# Editing an Antibody Against the Ribonuclease P Protein Component

The target is the ribonuclease P protein component from a Chlorobiota bacterium.

Target sequence: MVKLRPLKRRKEIQHLWEQGQRLTSAMMTVVVLYREGENKGDVGYVVSVPRRRVRQAVERNRLRRLMRAALCTAVKQMQSTEGDIPFRAVGLVWRGSEEKPVKRLRLWDILPQVRELLRRAWEGCL

Starting antibody, with heavy (HC) and light (LC) variable chains, each numbered sequentially: VH: QVQLVESGPGRVKPSQTLSLTCTVSGDSSGNLKGILNWIRQPAGKELEWIGRIRSNGNAYYNPSLKSRVTISVDRSKNEFSLTLNSVTAADTAVYFCGRFIYSPAKGYWGQGTLVTVSS VL: AIQMTQSPSTLSASVGDRVTITCRASQDIYGLIAWYQQKPGKAPKLLIYDLYFRASGVPTRFSGSGSGTEFTLTISSLQPDDFASYYCQQQDKYYTFGRGTKVEIK

Backbone model:
């Protein structure tokens, strides 16, 4: 089973933002770097909740935790059904929620969005 | 428009092998892109998922049928096929082939083909 | 294998009614559920996928919701074209269908 590894080096994160392929939904944008060749290492990740979108730090931190949980769940499920993960890095960027305030968002609101975006990204690789 | 057409015999004798082919056309971005499914429905009964395959050969099957079923893909012909061994009367059903894609999210199905298992 | 318990098996309703159909999964499927409409002699038509996303061209009166193991398809105002059978399908593994709900007039 492939593991998700948080990206911590500034240059790795910037490379993802600058060179990654972008797909957008109502709640968030996903940014992916695809694997080259048959590299099967860990998948790097980063989660961003812009201050302009969510003003309170407590809400940003809670939302980052939800987004990380959704990403981990989605990747695990896709690996179990599809096998090889085509991504070497994945970024998630929060866009907003019109139907619920951030404090009422649950994993069930977020997970389908993340999963749908990753499946679109996977389909684009094939 | 995208079309899926099932083909194969309408009647199969008990203990023999049922073979069906689904031909996909009308998608210039790739006819076999997405998830390629076989399902069936006995007359007046519920839908039953048989299995699915992707164009790279990655297949999953209904556990109750796994010992008898194979799904395969022929990318050069834009086809995917179902083989079900050792059939009985319980395998009499309308068989549908299907294709699901995420970009944009769309499900495509054939019209269905009746397969009768009888002597 | 994941079992899908769909209820009710038959539902009588009038045009304009709010219709609710429920599926319960035998284990957590993390919202990987789809809903299909089927009319006699026709292939199933995808309505909802991945919990709450409508497939292309599906009217907004159709909506999906749920969490954990309990999931619901709602038709907010039933139309004449909506008298049909409805199936849920879990898509976590093995793509198991529920047994269906027939929505009948009156």
């Amino acid at each position: 089973m492939v593991k998700l590894r948080p990206l911590k080096r500034r240059k790795e994160i910037q490379h993802l933002w600058e060179q990654g392929q972008r797909l957008t939904s109502a709640m968030m944008t996903v940014v992916v770097l695809y694997r080259e060749g048959e590299n099967k290492g860990d998948v790097g990740y980063v989660v961003s909740v812009p201050r302009r979108r969510v003003r309170q730090a407590v809400e940003r931190n809670r939302l980052r935790r939800l987004m990380r949980a959704a990403l981990c769940t989605a990747v695990k499920q896709m690996q179990s059904t599809e096998g090889d993960i085509p991504f070497r890095a994945v970024g998630l960027v929060w866009r907003g929620s019109e139907e619920k305030p951030v404090k009422r968002l649950r994993l069930w609101d977020i997970l389908p969005q993340v999963r749908e975006l990753l499946r679109r990204a996977w389909e684009g690789c094939l | 428009q995208v079309q899926l057409v099932e083909s194969g015999p309408g009647r199969v004798k008990p203990s023999q092998t049922l073979s069906l082919t689904c031909t996909v056309s009308g998608d210039s971005s790739g006819n076999l892109k997405g998830i390629l499914n076989w399902i069936r429905q006995p007359a007046g009964k519920e839908l039953e998922w048989i299995g699915r395959i992707r164009s790279n050969g990655n297949a999953y099957y209904n556990p109750s049928l796994k010992s008898r079923v194979t799904i395969s893909v022929d990318r050069s012909k834009n086809e995917f096929s179902l083989t079900l061994n050792s059939v009985t009367a319980a395998d009499t059903a309308v068989y549908f082939c299907g294709r699901f894609i995420y970009s944009p999210a769309k499900g495509y199905w054939g019209q269905g083909t009746l397969v009768t298992v009888s002597s | 294998a994941i079992q899908m318990t769909q209820s009710p098996s038959t539902l009588s309703a009038s045009v304009g009614d709010r219709v609710t159909i429920t599926c319960r999964a035998s284990q957590d499927i993390y919202g990987l559920i789809a809903w299909y409409q089927q009319k006699p002699g026709k292939a199933p038509k995808l309505l909802i996928y991945d919990l709450y996303f409508r497939a292309s061209g599906v009217p907004t009166r159709f909506s999906g919701s749920g969490s954990g193991t309990e999931f619901t398809l709602t038709i907010s105002s039933l139309q004449p074209d909506d008298f049909a059978s409805y199936y849920c399908q879990q898509q976590d593994k093995y793509y198991t269908f529920g047994r269906g709900t027939k929505v009948e007039i009156k």

Every structure here, and every gain, loss or tie, is a computer's estimate rather than a laboratory measurement.

## HC I101Y

The starting antibody is the first working design. What if I101, in the third heavy-chain loop (CDR-H3), becomes a tyrosine? Computed binding goes down sharply, so isoleucine stays. I101 only skirts target E123, and with Y101 the model no longer settles on a reliable pose. So slight a contact cannot explain so large a drop; perhaps the bulky aromatic ring does not fit there.

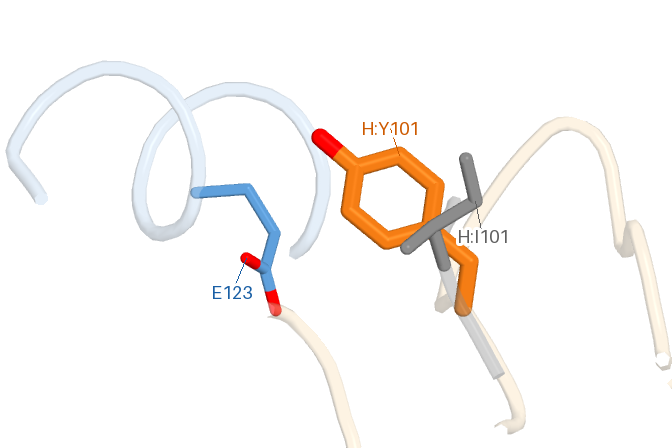
HC I101Y near target E123, with the old side chain in gray, the new one in orange and the target residue in blue. Here and below, any dashes link polar atoms that lie close in one sampled model; the text follows the consensus of the predictions, so the two can differ.

## HC R54K and LC L51A

Can HC R54, in CDR-H2, become lysine while LC L51, in CDR-L2, shrinks to alanine? The pair underperforms badly in silico, and neither change is kept. R54 lies against target E82 and forms a salt bridge with it, while L51 packs on target P112. The variant has no dependable pose to show what replaces these contacts. Lysine keeps the positive charge but alanine gives up most of leucine's greasy surface, which may be part of the problem. The two effects cannot be separated.

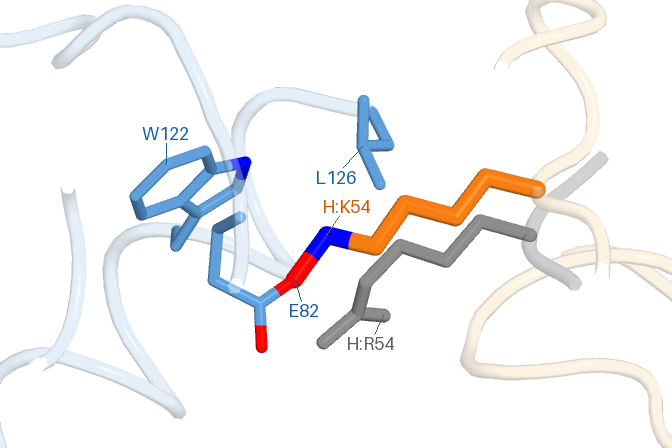
HC R54K, with target residues E82, W122 and L126.

## HC G34K and HC R54H

What if G34, in CDR-H1, becomes lysine and R54 becomes histidine? Predicted affinity falls steeply, and the working design is unchanged. G34 merely comes near target E123, whereas R54 holds its salt bridge with E82. Neither new side chain is placed with any confidence. Histidine is usually mostly uncharged at neutral pH, so it is probably a weaker partner for an acid than arginine is, though G34K may share the blame.

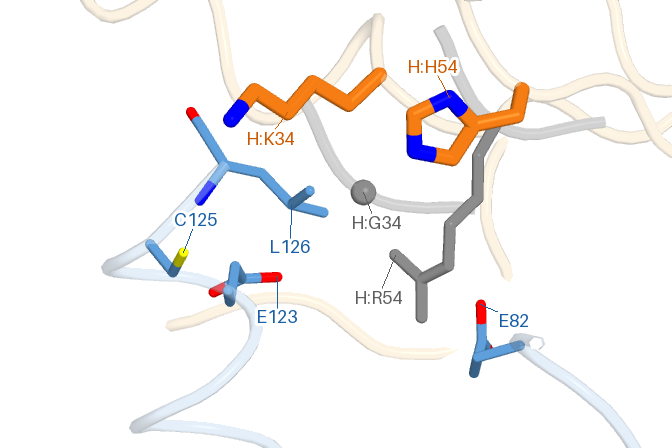
HC R54H and HC G34K laid onto the earlier design's pose, with target residues E82, E123, C125 and L126.

## LC Y30D and LC Y49A

Do two light-chain tyrosines matter, Y30 in CDR-L1 and Y49 in the framework? Here they become aspartate and alanine. The variant comes out far behind in the prediction, so both tyrosines remain. Y30 packs on target T73 and W108, and its backbone hydrogen-bonds to R115; Y49 hydrogen-bonds to target E116. The changed antibody has no trustworthy placement. Both changes remove an aromatic ring, a plausible source of the loss, but the variant does not say which one matters more.

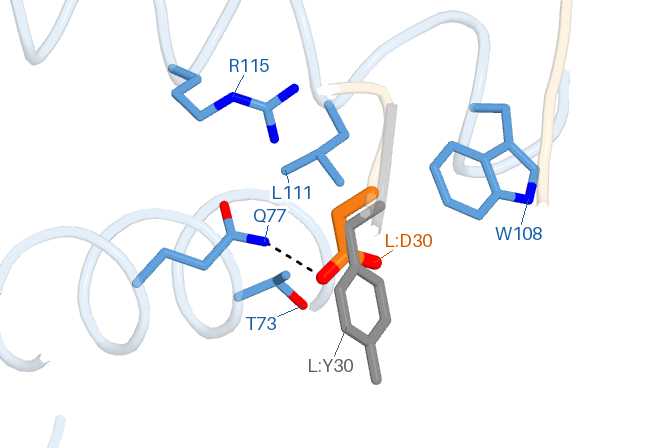
LC Y30D, with target residues T73, Q77, W108, L111 and R115.

## HC R54E

What does reversing the charge at HC R54 do, with nothing else altered? It is predicted to be very harmful, and arginine is retained. The original side chain pairs with target E82, an acid. Glutamate would bring a second negative charge to the same spot, so repulsion is the likely reason that the model loses its grip on the pose. Because this change is made alone, the drop belongs to it.

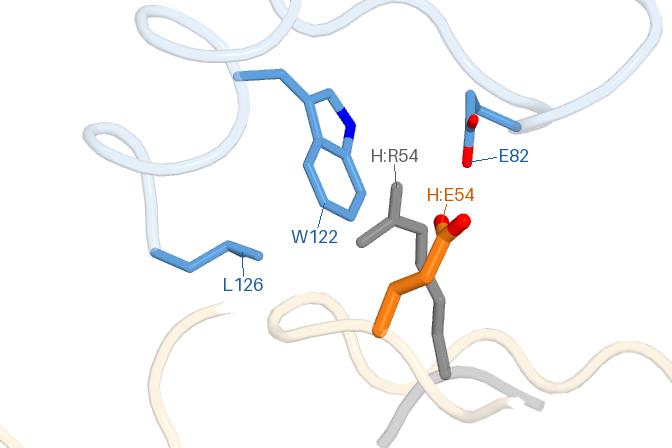
HC R54E, with target residues E82, W122 and L126.

## HC R54K and LC Y52S

How does lysine at HC R54 fare alongside serine at LC Y52, in CDR-L2? Computed binding drops by a wide margin, and the variant is set aside. R54 supplies the salt bridge with target E82, while Y52 hydrogen-bonds to the backbone of target D109 and packs on P112. No firm pose survives to show the new contacts. Serine can still hydrogen-bond but has no ring to lay on the proline, which may contribute; lysine's share is unresolved.

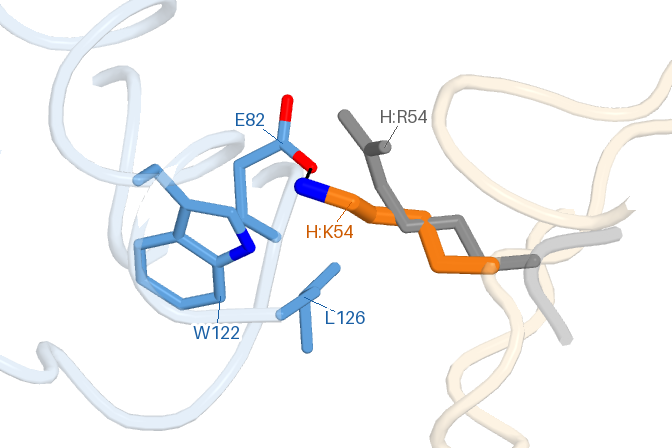
HC R54K, with target residues E82, W122 and L126.

## LC F53L and LC R54L

What if two neighbors in CDR-L2, F53 and R54, both become leucine? This variant outperforms the working design in silico and replaces it, so both leucines are carried forward. F53 packs on target P112, Q113 and E116; L53 keeps P112 and E116 but gives up Q113. LC residue 54 has no steady target contact before or after. Elsewhere, HC Y102 now packs on target E123 and LC Y52 on D109. Leucine remains greasy enough to suit P112, but the gain belongs to the pair.

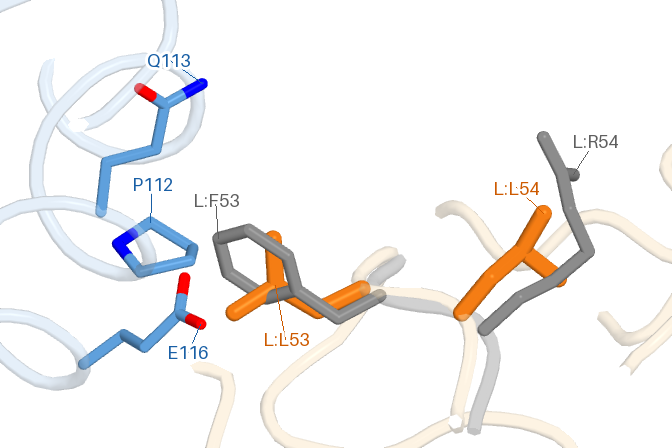
LC F53L and LC R54L, with target residues P112, Q113 and E116.

## LC Y52S and LC D92N

Can LC Y52 become serine while D92, in CDR-L3, loses its charge as asparagine? Predicted affinity falls heavily, and the working design stands. Y52 now hydrogen-bonds to the backbone of target D109 and to Q113, and packs on D109 and P112. D92 is only loosely near target Q77 and T81. The variant yields no convincing pose. Losing the tyrosine's broad ring is the likelier cause, given how little D92 touches, but the pairing leaves room for doubt.

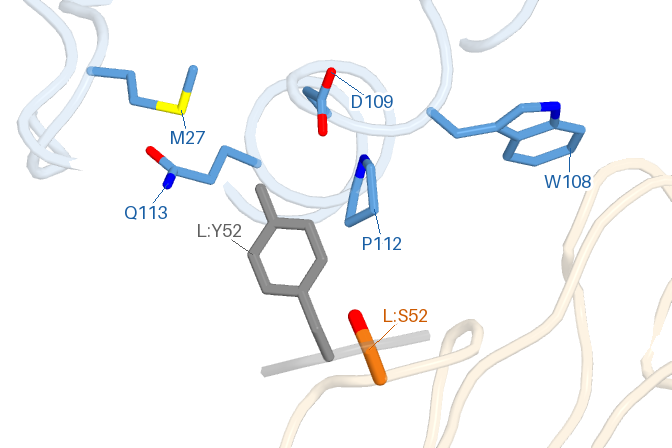
LC Y52S, with target residues M27, W108, D109, P112 and Q113.

## LC Y52S and LC L53M

What if serine at LC Y52 is joined by methionine at L53? The combination is predicted to be strongly harmful, so Y52 and L53 both stay. Y52 brings its hydrogen bonds and packing around target D109, P112 and Q113, and L53 packs on P112 and E116. The model cannot place the altered loop reliably. Methionine is also hydrophobic, so the swap of tyrosine for small, polar serine looks like the more drastic change, though this test does not isolate it.

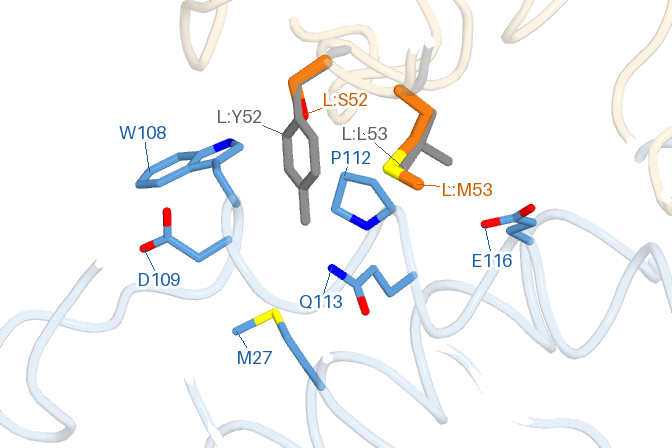
LC Y52S and LC L53M laid onto the earlier design's pose, with target residues M27, W108, D109, P112, Q113 and E116.

## LC Y30K and LC L53V

Would lysine serve at LC Y30 if L53 also became the shorter valine? Computed binding goes down markedly, and neither change is adopted. In the working design Y30 packs on target Q77 and makes a backbone hydrogen bond to R115, while L53 packs on P112 and E116. Those contacts have no reliable counterparts in the variant. Lysine, like aspartate, lacks the aromatic ring, which may be what this position needs; valine's part remains unknown.

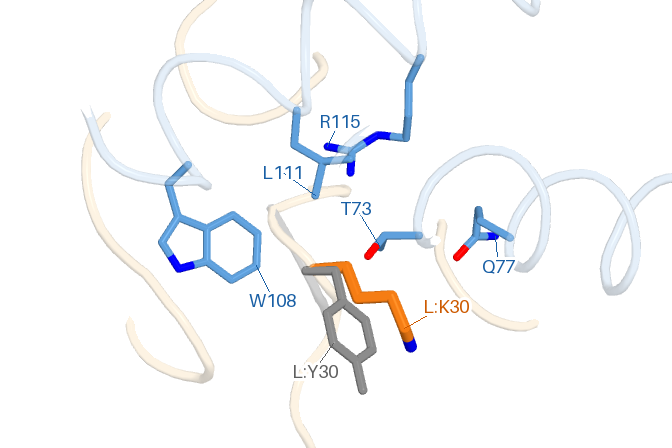
LC Y30K, with target residues T73, Q77, W108, L111 and R115.

## HC P104G

What happens when P104, in CDR-H3, gives way to glycine? The variant comes out ahead in the prediction, and G104 joins the working design. Neither residue steadily touches the target, so the benefit must be indirect. HC R54 gains a salt bridge with target E123, LC Y49 packs on E116, and LC Y52 packs on Q113. Glycine is far more flexible than proline, which may let the loop and its surroundings settle differently.

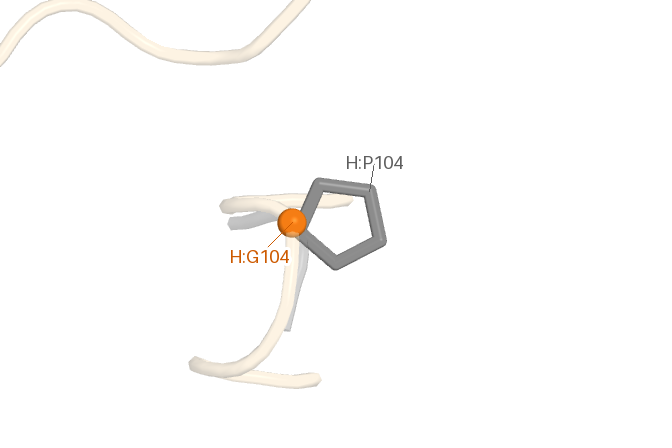
HC P104G, where no target residue is close enough to be drawn.

## HC R54N and HC I101K

Can asparagine replace HC R54 while I101 becomes lysine? The pair underperforms in silico, plainly though not drastically, and is dropped. R54 bridges target E82 and E123 and packs on E82 and W122. N54 instead hydrogen-bonds to E82 and to the backbone of T81. Residue 101 stays at the edge of E123 either way. Some contacts appear nearby, but HC N58 loses its hydrogen bond to the T81 backbone, and LC Y30 its packing on W108. Asparagine's lack of charge probably costs it against these acids.

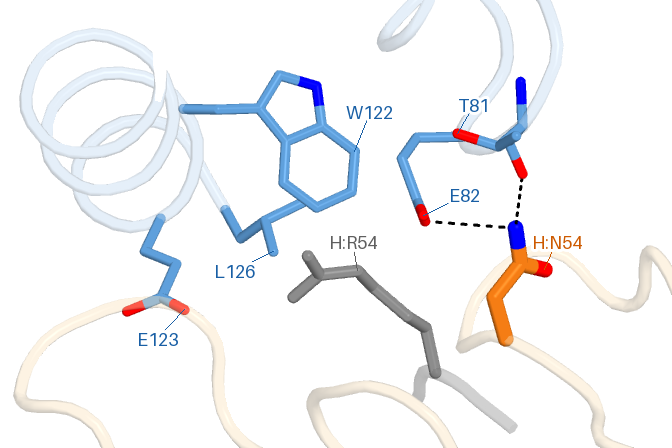
HC R54N, with target residues T81, E82, W122, E123 and L126.

## LC D50V

Is the negative charge at LC D50, in CDR-L2, needed? Replacing it with valine is predicted to be roughly neutral, so the working design keeps D50. The aspartate forms salt bridges with target R115 and R119 and packs on P112; V50 keeps only the packing. HC R54 also loses its bridge to E123 and sits near the like-charged R119, while LC Y49 loses its hydrogen bond to E116. HC Y102 gains packing on E116, but the contacts do not really explain why so much loss costs so little.

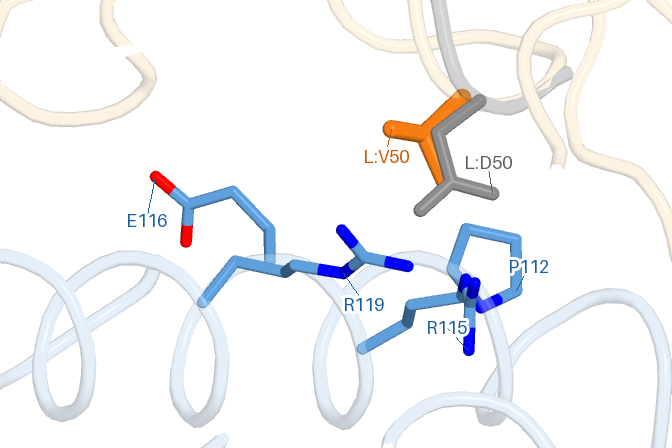
LC D50V, with target residues P112, R115, E116 and R119.

## HC Y102T

How much does the ring of HC Y102, in CDR-H3, contribute? With threonine there, predicted affinity falls clearly, and tyrosine is kept. Y102 hydrogen-bonds to target R119, packs on R119 and E123, and adds a backbone hydrogen bond to E123. T102 still packs on R119 and hydrogen-bonds to E123, but the rest goes. HC R54 also loses its bridge to E123. Threonine is probably too small to cover the same surface.

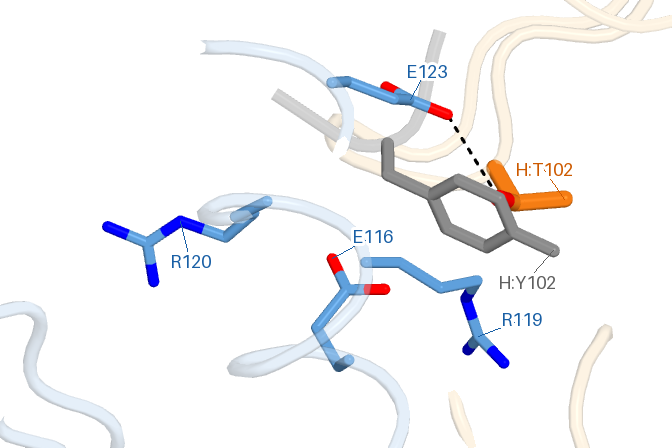
HC Y102T, with target residues E116, R119, R120 and E123.

## HC Y60Q and LC Y52W

What if HC Y60, in CDR-H2, becomes glutamine and LC Y52 becomes tryptophan? The variant falls far behind in the prediction, and both tyrosines stay. Y60 hydrogen-bonds to the backbone of target S80 and T81 and packs on T81; Q60 hardly reaches them. W52 still packs on P112 and Q113, but it trades the hydrogen bonds to Q113 and the D109 backbone for one to the W108 backbone. HC R54 and N58 lose contacts too. Both changes remove a tyrosine hydroxyl, which may matter, but their costs cannot be told apart.

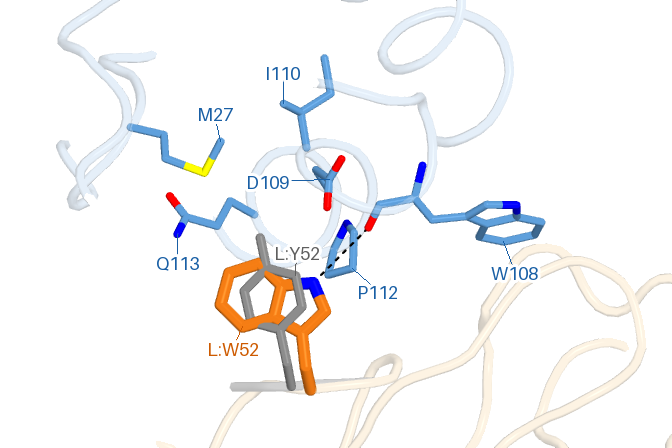
LC Y52W, with target residues M27, W108, D109, I110, P112 and Q113.

## HC G107D and LC Q91R

Can changes away from the target matter, with G107 in CDR-H3 becoming aspartate and Q91 in CDR-L3 becoming arginine? Computed binding goes up, and both enter the working design. Neither position has a steady target contact, before or after. LC K93 gains a hydrogen bond to the backbone of target S80, while HC S103 loses a side-chain hydrogen bond to E123. These small shifts do not account for the gain, nor show which change supplies it.

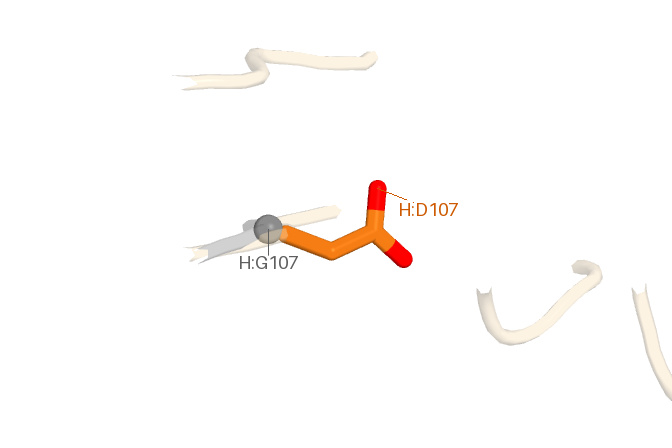
HC G107D, where no target residue is close enough to be drawn.

## The design that comes out on top

This last working design is the overall best, and its predicted binding is far better than the starting antibody's. It carries LC F53L, LC R54L, HC P104G, HC G107D and LC Q91R.

Final design: VH: QVQLVESGPGRVKPSQTLSLTCTVSGDSSGNLKGILNWIRQPAGKELEWIGRIRSNGNAYYNPSLKSRVTISVDRSKNEFSLTLNSVTAADTAVYFCGRFIYSGAKDYWGQGTLVTVSS VL: AIQMTQSPSTLSASVGDRVTITCRASQDIYGLIAWYQQKPGKAPKLLIYDLYLLASGVPTRFSGSGSGTEFTLTISSLQPDDFASYYCQQRDKYYTFGRGTKVEIK

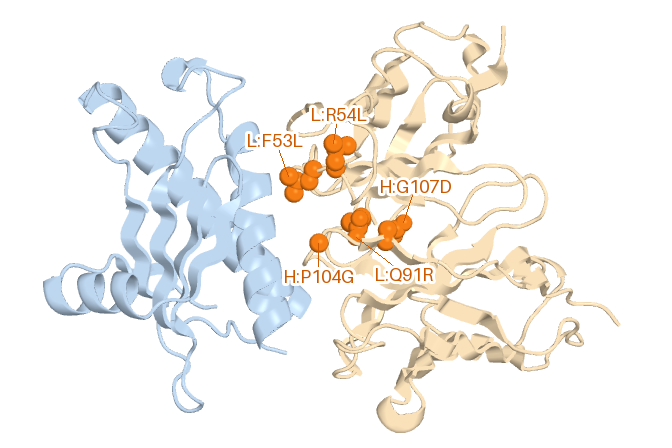
The whole final complex, with the target in pale blue, the binder in pale orange and the side chains that differ from the start as orange spheres.

## What this target wants from a binder

The predictions favor a positive charge facing target E82 and E123. HC R54 fills that role: glutamate fails there on its own, and lysine, histidine and asparagine all do worse, though always with a second change. HC R52 also pairs with E82 but is never tested.

Beside that patch, HC Y102 suits target R119 and E123, and threonine alone is a poor substitute. HC Y60 and N58 reach the backbone around T81. Glutamine at Y60 does badly, but only in company, and N58 is not varied.

On the light chain, the predictions favor tyrosine at Y52, where a ring and a hydroxyl together serve D109, P112 and Q113. Serine and tryptophan both appear only in losing pairs, so the case is strong but not airtight. Y30 seems to want its aromatic ring too, with the same caution. At L53, a leucine suits P112 and E116; methionine and valine are not tested alone. D50 looks replaceable, despite its salt bridges with arginine.

What to avoid, then, is negative charge opposite E82, small side chains in place of the contacting tyrosines, and a bulky ring at HC I101. It also pays to look beyond the contact surface: P104G helps without touching the target, and so does the pair G107D and Q91R, for reasons the contacts leave open.